Tuning an antibody Fv against a bacterial 4Fe-4S dicluster protein

The target is a 4Fe-4S dicluster domain-containing protein from a Synergistaceae bacterium: MGLFKGSTEKNVEVDSEKCRGCGACLEVCPRGALEQGEEMNSRGFTPVRAAHPEKCVRCGLCAVLCPEKAIRMRK

The starting binder is an antibody Fv: VH: QVQLQQPGAELVKPGASVKLSCKASGYTFLLNRFHWVKQRPGRGLEWIGRILPLNDVTKYNEKFKSKATLTVDKPSSTAYMQLSSLTSEDSAVYYCARTPIVTPDGPFYWGQGTTLTVSS VL: QAVVTQESALTTSPGETVTLTCRSSTGAITNSNFANWVQEKPDHLFTGLIGGTSNRVPGVPARFSGSLIGDKAALTITGAQTEDEAIYFCALLYNRLYVFGGGTKLTVL

Modelled complex:
């Protein structure tokens, strides 16, 4: 856990309980900011996670296309 | 509703290549994934891969990575699969199918398939 | 690699309830495998029935339902009809790759 380095601005966030892990956002992200996660949520899905938020350019395509509205652009 | 048109049959010789086509209605082409599936008599279905016309991103079954190349032509709303170095093992019915980007869990919407015969 | 297994054949009668199953060689099927069910009728007529484990395709008769039962995905036909005689494939998603089962031939006598 790189605690004090975790103050880096988060350009993208994923709500893990809304996400169904379908991978649509992974398919459309031009920068590889998101990855398939490994932990199951309470709905029985394995959500994606913002593994490389520093790569995000805030284009918003993933958020627009997310059927669960699980993705938010952040500043 | 998007309909997928595939040629009914192709006859090719061993060692050649073939480019199979899948023509879709234009307005939804960019908002779908296009999948290719192989069916051999009595052997079920094998998923070959898919392509997104939106950004040309592909994903392949490793079994087919050296055999198949997926492309799209956006102006004609057509997805293509090229099969190379054909052998009798490539004789099969090949389907294109689509899944909408916003319904990633399916369902698949299927074309009618192209029967490929590889024969000398 | 993952192998998806289905009954090779099942026989039912009009009006009966029949359940087709789909098993994964890697373990229990979950919602993250996004089980799909596809019907093949003569002349290579493929129709999607179920996506995402249990989501019926619009226009598919209500007698078709999808679920998880124990470690398996299941397609249940409640009140089978003679036109349901077909081959049924399940497909499971593994790390963004689909794997199809071998198909179940359903005979309706």
């Amino acid at each position: 856990m790189g605690l004090f380095k975790g103050s880096t601005e988060k350009n993208v966030e994923v709500d893990s309980e809304k996400c169904r892990g379908c991978g649509a956002c992974l398919e459309v992200c031009p920068r590889g900011a998101l990855e398939q996660g490994e932990e199951m949520n309470s709905r029985g899905f394995t959500p994606v996670r913002a593994a490389h938020p520093e790569k995000c350019v805030r284009c918003g395509l993933c958020a627009v296309l997310c059927p669960e509205k699980a993705i938010r652009m952040r500043k | 509703q998007v309909q997928l048109q595939q040629p009914g049959a192709e006859l090719v010789k061993p060692g050649a290549s073939v480019k199979l086509s899948c023509k879709a209605s234009g307005y939804t082409f960019l908002l779908n994934r296009f999948h290719w599936v192989k069916q051999r008599p009595g052997r079920g279905l094998e998923w070959i891969g898919r392509i997104l016309p939106l950004n040309d991103v592909t994903k392949y079954n490793e079994k087919f990575k050296s055999k198949a190349t997926l492309t799209v032509d956006k102006p004609s709303s057509t997805a293509y699969m090229q099969l190379s170095s054909l052998t009798s093992e490539d004789s099969a019915v090949y389907y294109c199918a689509r899944t909408p980007i916003v319904t990633p869990d399916g369902p698949f919407y299927w074309g009618q398939g192209t029967t490929l015969t590889v024969s000398s | 690699q993952a192998v998806v297994t289905q009954e090779s054949a099942l026989t039912t009668s009009p009006g009966e309830t029949v359940t087709l199953t789909c098993r994964s060689s890697t373990g229990a099927i979950t919602n993250s495998n996004f089980a799909n069910w596809v019907q093949e009728k003569p002349d290579h007529l493929f129709t999607g029935l179920i996506g995402g484990t249990s989501n019926r395709v619009p226009g598919v008769p209500a007698r078709f339902s999808g679920s998880l039962i124990g470690d398996k995905a299941a397609l249940t036909i409640t009140g089978a009809q003679t036109e349901d005689e077909a081959i049924y494939f399940c497909a499971l998603l593994y790390n963004r790759l689909y794997v199809f089962g071998g198909g179940t031939k359903l005979t309706v006598l």

The site combines target loops, carrying R20, G21, C22, F45 and T46, with helical residues such as E27 and L65. At the start, VH R33 and VH R50 form salt bridges to E27, VH L52 rests against it, and VH N55 hydrogen-bonds to its backbone. CDR-H3 reaches L65, C22 and R20, while CDR-L1 covers the loops around G21 and F45.

Binder residues carry a VH or VL label, and unlabelled residues belong to the target. Numbering runs sequentially along each chain. All structures and binding effects here are computed, and none has been measured. Each variant is built on, and compared with, the current lead, meaning the best design so far.

1. With VH V57N and VL N31L, the modelled interface improves, and this variant becomes the current lead. In CDR-L1, the leucine keeps the contact with F45 and extends it to G44, plausibly because a nonpolar side chain suits an aromatic ring beside a glycine. VH position 57, in CDR-H2, only grazes E27 before and after. VL R96 also gains a hydrogen bond to the C22 backbone. Neither mutation can be credited alone.

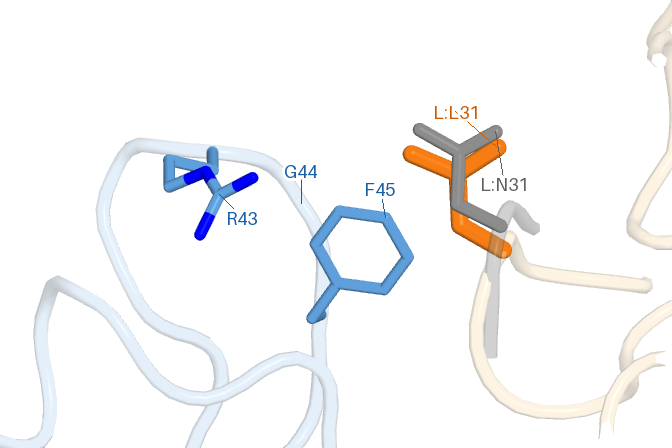
VL N31L beside R43, G44 and F45, with the old side chain in gray, the new one in orange and target residues in blue. The close-ups each come from a single predicted structure, whose polar contacts are dashed; the description keeps to bonds found in a majority of the models.

2. VH I101L, in CDR-H3, is predicted to be tolerated, with no real gain, so the current lead stays. The isoleucine only brushes A24 and L65 in this lead, whereas leucine settles against L65. The two side chains share their size and nonpolar character, which may be why the altered fit matters so little.

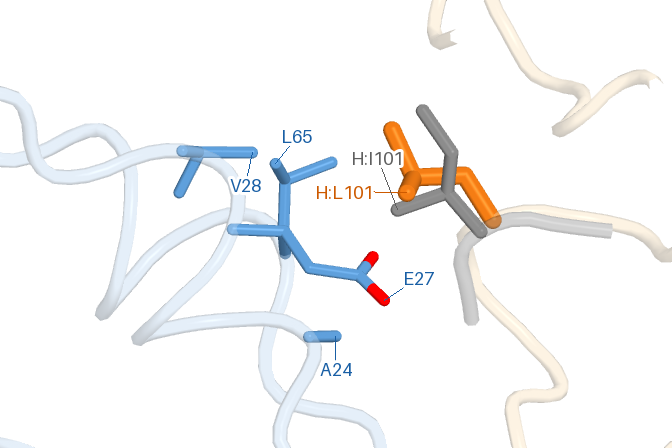
VH I101L with A24, E27, V28 and L65.

3. VH L52Y, in CDR-H2, is predicted to be damaging. Leucine lies against E27, but the larger tyrosine meets V28 instead. VH N57 moves in on E27, and VL R96 exchanges its hydrogen bond to C22 for contact with L26. The ring may be too bulky to preserve the arrangement around the glutamate.

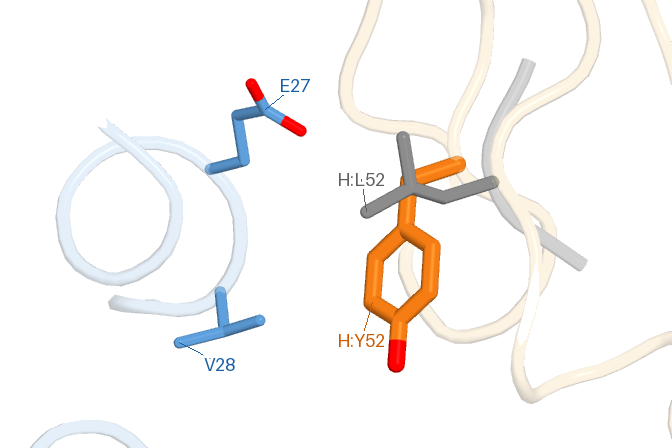
VH L52Y next to E27 and V28.

4. For VL S32W/R96L, the predicted effect is negative. The CDR-L1 serine hydrogen-bonds to both the backbone and side chain of T46, while tryptophan spreads over G21, Q36 and T46 without those bonds. In CDR-L3, leucine touches G23 but cannot supply the arginine's bond to the C22 backbone. Both mutations exchange hydrogen bonding for packing, apparently a poor trade on these loops.

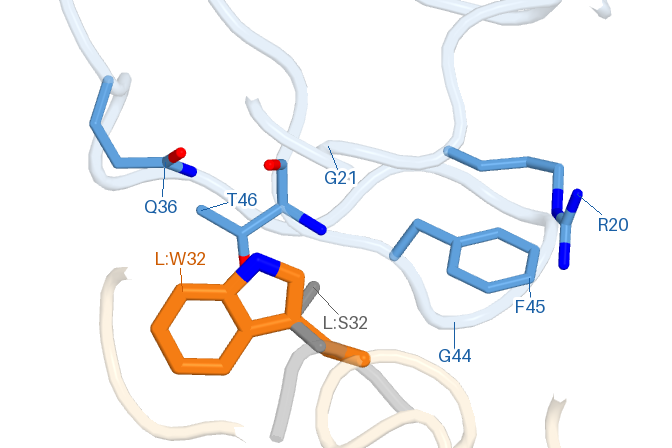
VL S32W among target residues including G21, Q36 and T46.

5. With VL L31N/F34Y, both in CDR-L1, the modelled interface deteriorates. Returning to asparagine gives up G44. Tyrosine keeps C22 and F45 and hydrogen-bonds to the R20 backbone, but loses the phenylalanine's close fit against R20 and G21. Elsewhere, VH P104 gains P67 and VL R96 loses its bond to C22. The cost could come from the reversion, the added hydroxyl or both.

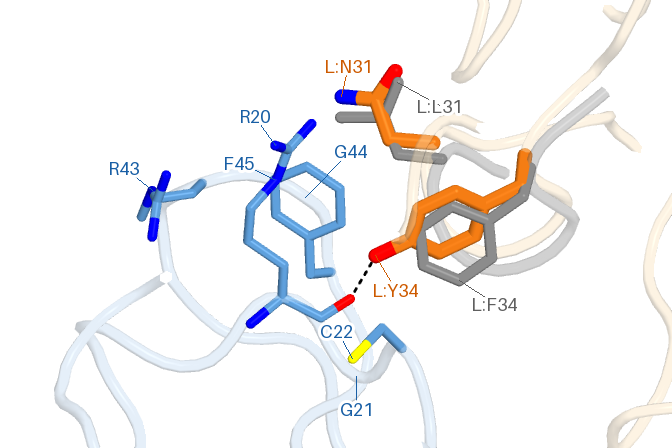
VL L31N/F34Y with R20, G21, C22, R43, G44 and F45.

6. VL F34N on its own is predicted to be damaging. Phenylalanine spans R20, G21, C22 and F45, whereas the small, polar asparagine makes no lasting contact. VH P104 picks up P67, and VL R96 shifts from its C22 bond to L26. The likely lesson is that a broad, flat ring is valuable across this stretch of loop.

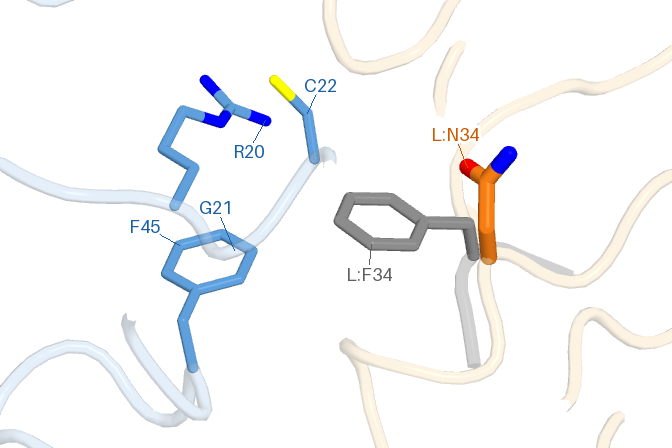
VL F34N facing R20, G21, C22 and F45.

7. The predicted effect of VH R33H, in CDR-H1, is negative. Arginine lies along E27 and forms a salt bridge with it, but histidine, shorter and mostly uncharged, scarcely reaches it. VH R50 and VH L52 also lose their packing against E27, as does VH V102 against L65. This suggests that the arginine helps seat the surrounding heavy-chain loops.

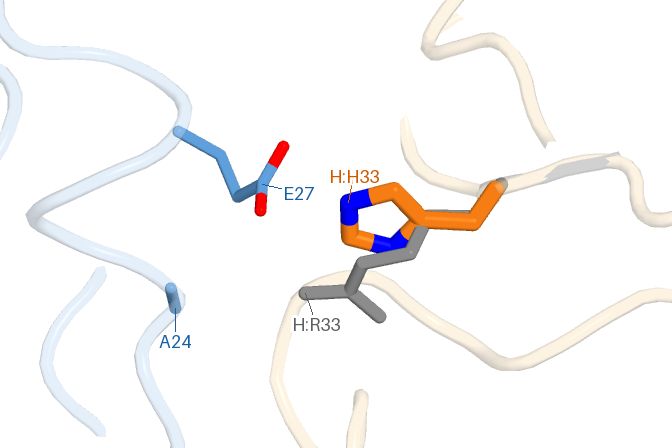
VH R33H near A24 and E27.

8. When VH R50H is paired with VL L31W, the modelled interface deteriorates. Histidine in CDR-H2 gives up the salt bridge and retains only a glancing contact with E27. Tryptophan covers G44 and F45, as leucine already does. VL S32 draws closer to T46, while VL R96 loses its C22 bond. The missing charge is a plausible cause, though the pairing leaves that unproven.

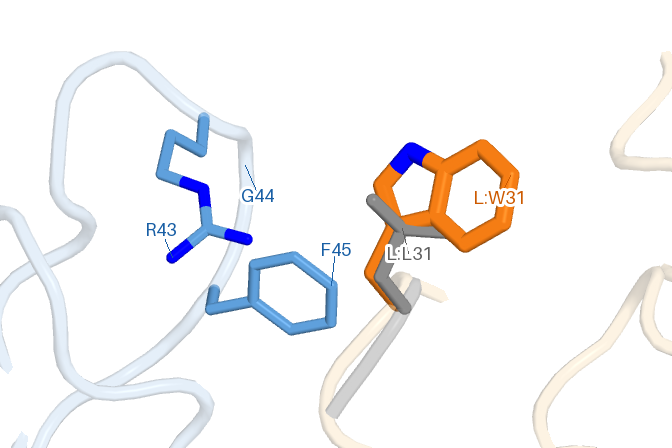
VL L31W beside R43, G44 and F45.

9. VH N57H with VL S32D is predicted to be damaging. Histidine skims E27 much as asparagine does. Aspartate preserves the serine's hydrogen bonds to T46 and adds packing against F45 and T46, so the contacts do not explain the result. One possibility is the cost of partly burying a negative charge.

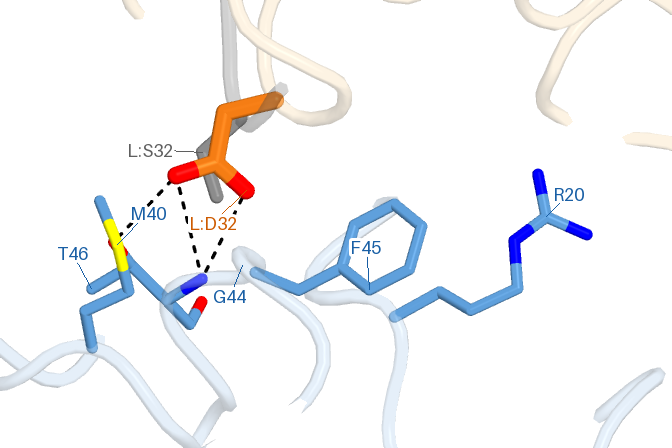
VL S32D with R20, M40, G44, F45 and T46.

10. VH G106R with VL N33H is predicted to be advantageous, and both mutations pass into the current lead. Neither position, in CDR-H3 and CDR-L1 respectively, holds a steady target contact before or after. Their neighbours change, however: VH P104 gains P67, and VL S32 fits closer to T46 and hydrogen-bonds to the R20 backbone. VL R96 loses its C22 bond. The benefit may come through loop shape, from either mutation or both.

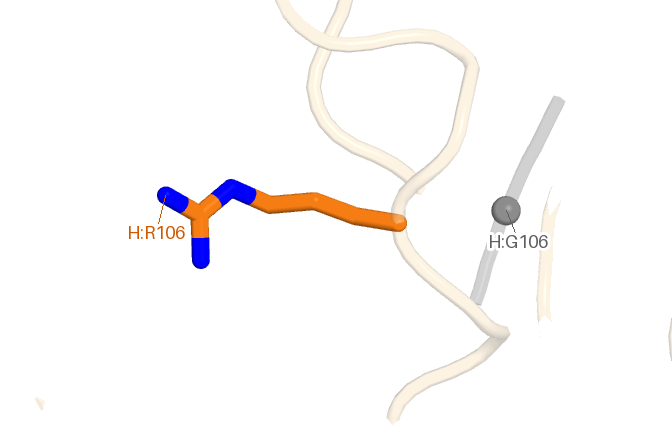
VH G106R, with no target residue close enough to be drawn.

11. With VH R33N and VL F34M, the modelled interface deteriorates sharply. Asparagine still hydrogen-bonds to E27, but lacks the arginine's charge and packing. Methionine merely brushes C22, where the ring covers R20, G21 and C22. VH R106 gains contact with C22, and VL R96 comes away from E27. Weakening both parts of the site at once probably accounts for the size of the drop.

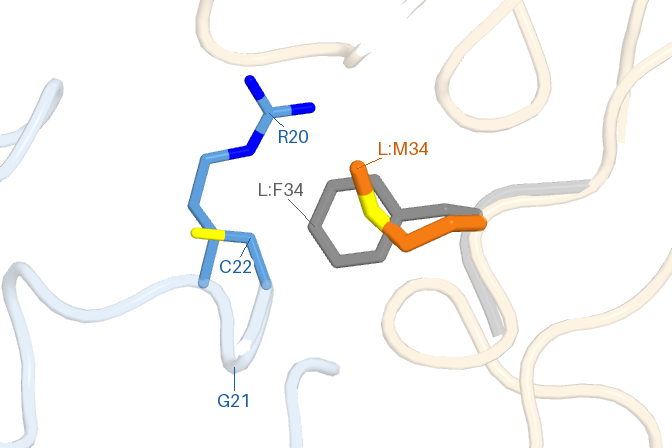
VL F34M facing R20, G21 and C22.

12. VL F34I/N95L has a negative predicted effect. Isoleucine makes only faint contact with G21 and C22, while the CDR-L3 leucine meets Q36 just as asparagine does. VL T30 loses M40, and VL S32 loses its R20 bond and its packing against T46. Nonpolar character alone seems unable to replace the ring, although the second mutation may contribute.

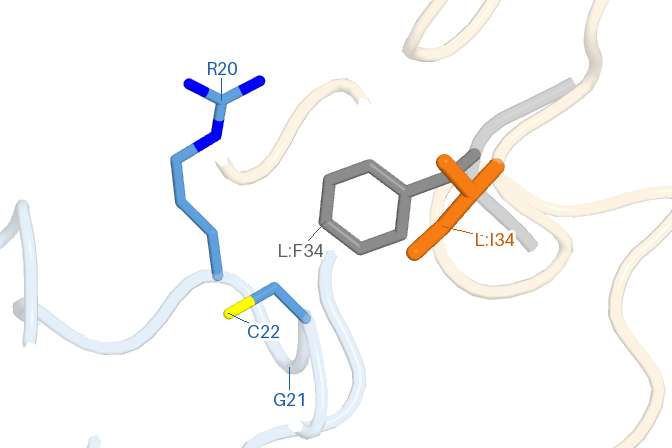
VL F34I alongside R20, G21 and C22.

13. VL L93Q, in CDR-L3, is predicted to be damaging. Both side chains sit at the edge of contact with C22, and nothing else shifts, so the contacts offer no explanation. Leucine may support nonpolar packing within the antibody that glutamine serves less well.

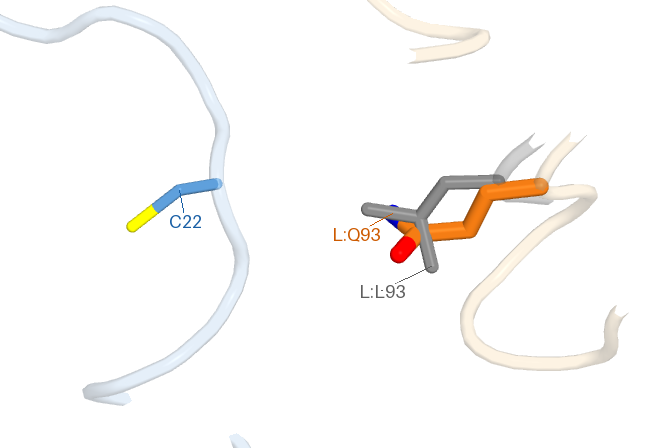
VL L93Q near C22.

14. For VH R50K, the predicted effect is positive, making this variant the current lead. Lysine keeps the salt bridge to E27 without the arginine's packing against it. VH L52 also eases away from E27, while VH I101 gains A24. The positive charge appears to be what matters at this position, and the slimmer side chain may let nearby loops settle better.

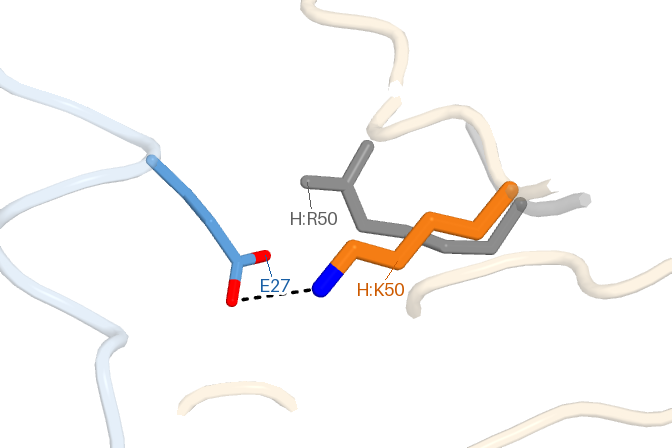
VH R50K next to E27.

15. Combining VH I101L with VL A35V makes the modelled interface deteriorate. Leucine rests against A24 as isoleucine does, and VL position 35, in CDR-L1, has no stable target contact in either form. The contacts leave the loss unexplained. The neutral result of variant 2 casts suspicion on the bulkier valine, but the current lead has changed since then.

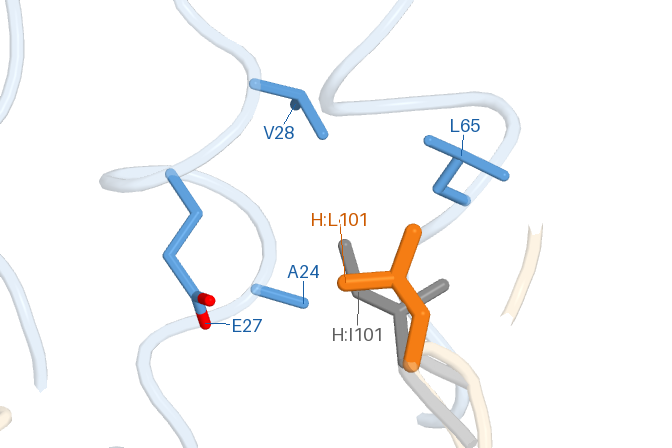
VH I101L among A24, E27, V28 and L65.

16. VL L93Q, now made in the lead carrying VH K50, again has a negative predicted effect. This time glutamine hydrogen-bonds to the backbone of C22, a residue that leucine only grazes. The mutation loses with or without that bond, which fits the idea that leucine has a structural role.

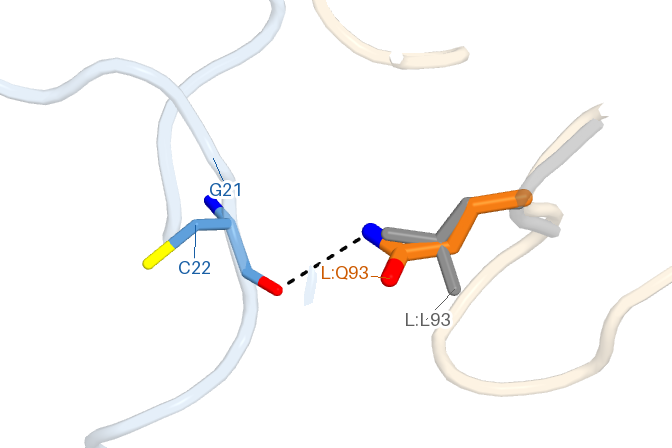
VL L93Q with G21 and C22.

17. VH P107D, in CDR-H3, is predicted to be damaging. Neither residue engages the target consistently, but the surroundings rearrange. VH R106 gains a hydrogen bond to the C22 backbone, while VH P104 loses C22 and VL R96 loses E27. Proline restricts backbone motion, so replacing it may disturb a useful loop shape.

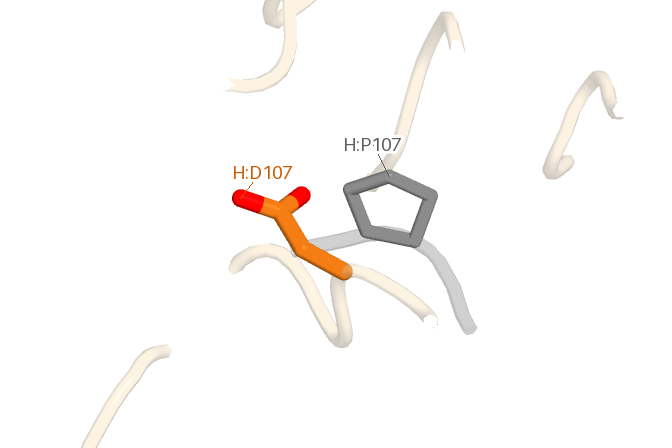
VH P107D, with no target residue near enough to be shown.

The best design overall is variant 14, which carries VH R50K/V57N/G106R and VL N31L/N33H. It is predicted to be far better than the starting Fv, and its interface is modelled with confidence.

Its sequence is: VH: QVQLQQPGAELVKPGASVKLSCKASGYTFLLNRFHWVKQRPGRGLEWIGKILPLNDNTKYNEKFKSKATLTVDKPSSTAYMQLSSLTSEDSAVYYCARTPIVTPDRPFYWGQGTTLTVSS VL: QAVVTQESALTTSPGETVTLTCRSSTGAITLSHFANWVQEKPDHLFTGLIGGTSNRVPGVPARFSGSLIGDKAALTITGAQTEDEAIYFCALLYNRLYVFGGGTKLTVL

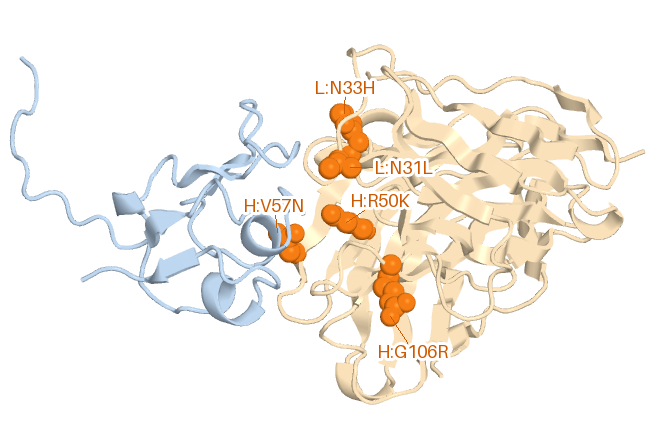
The whole final complex, with the target in pale blue, the binder in pale orange and side chains that differ from the start as orange spheres.

On the helical side of this site, the predictions favor long, positively charged side chains around E27. VH R33 and VH K50 supply the salt bridges, with lysine preferred over arginine at the latter position. VH N55 hydrogen-bonds to the E27 backbone, and VH N57 and VL R96 lie against the same residue. CDR-H3 adds nonpolar contacts, with VH I101 on A24, VH V102 on L65 and VH P104 on C22 and P67, while the acidic VH D105 pairs with R20.

Over the target loops, the predictions favor the flat ring of VL F34 across R20, G21 and C22, and the small, neutral VL S32 for hydrogen bonds to T46 and the R20 backbone. VL L31 covers G44 and F45, though its benefit is seen only together with VH N57. Likewise, VH R106 and VL H33 are favored as a pair, apparently acting through their neighbours.

The predictions argue against removing positive charge near E27, replacing VL F34, or putting tyrosine at VH position 52. Tryptophan and aspartate at VL position 32 also appear only in losing combinations. VL L93 and VH P107 are best kept despite having little or no contact with the target, since replacing either is predicted to be damaging even when a new hydrogen bond appears.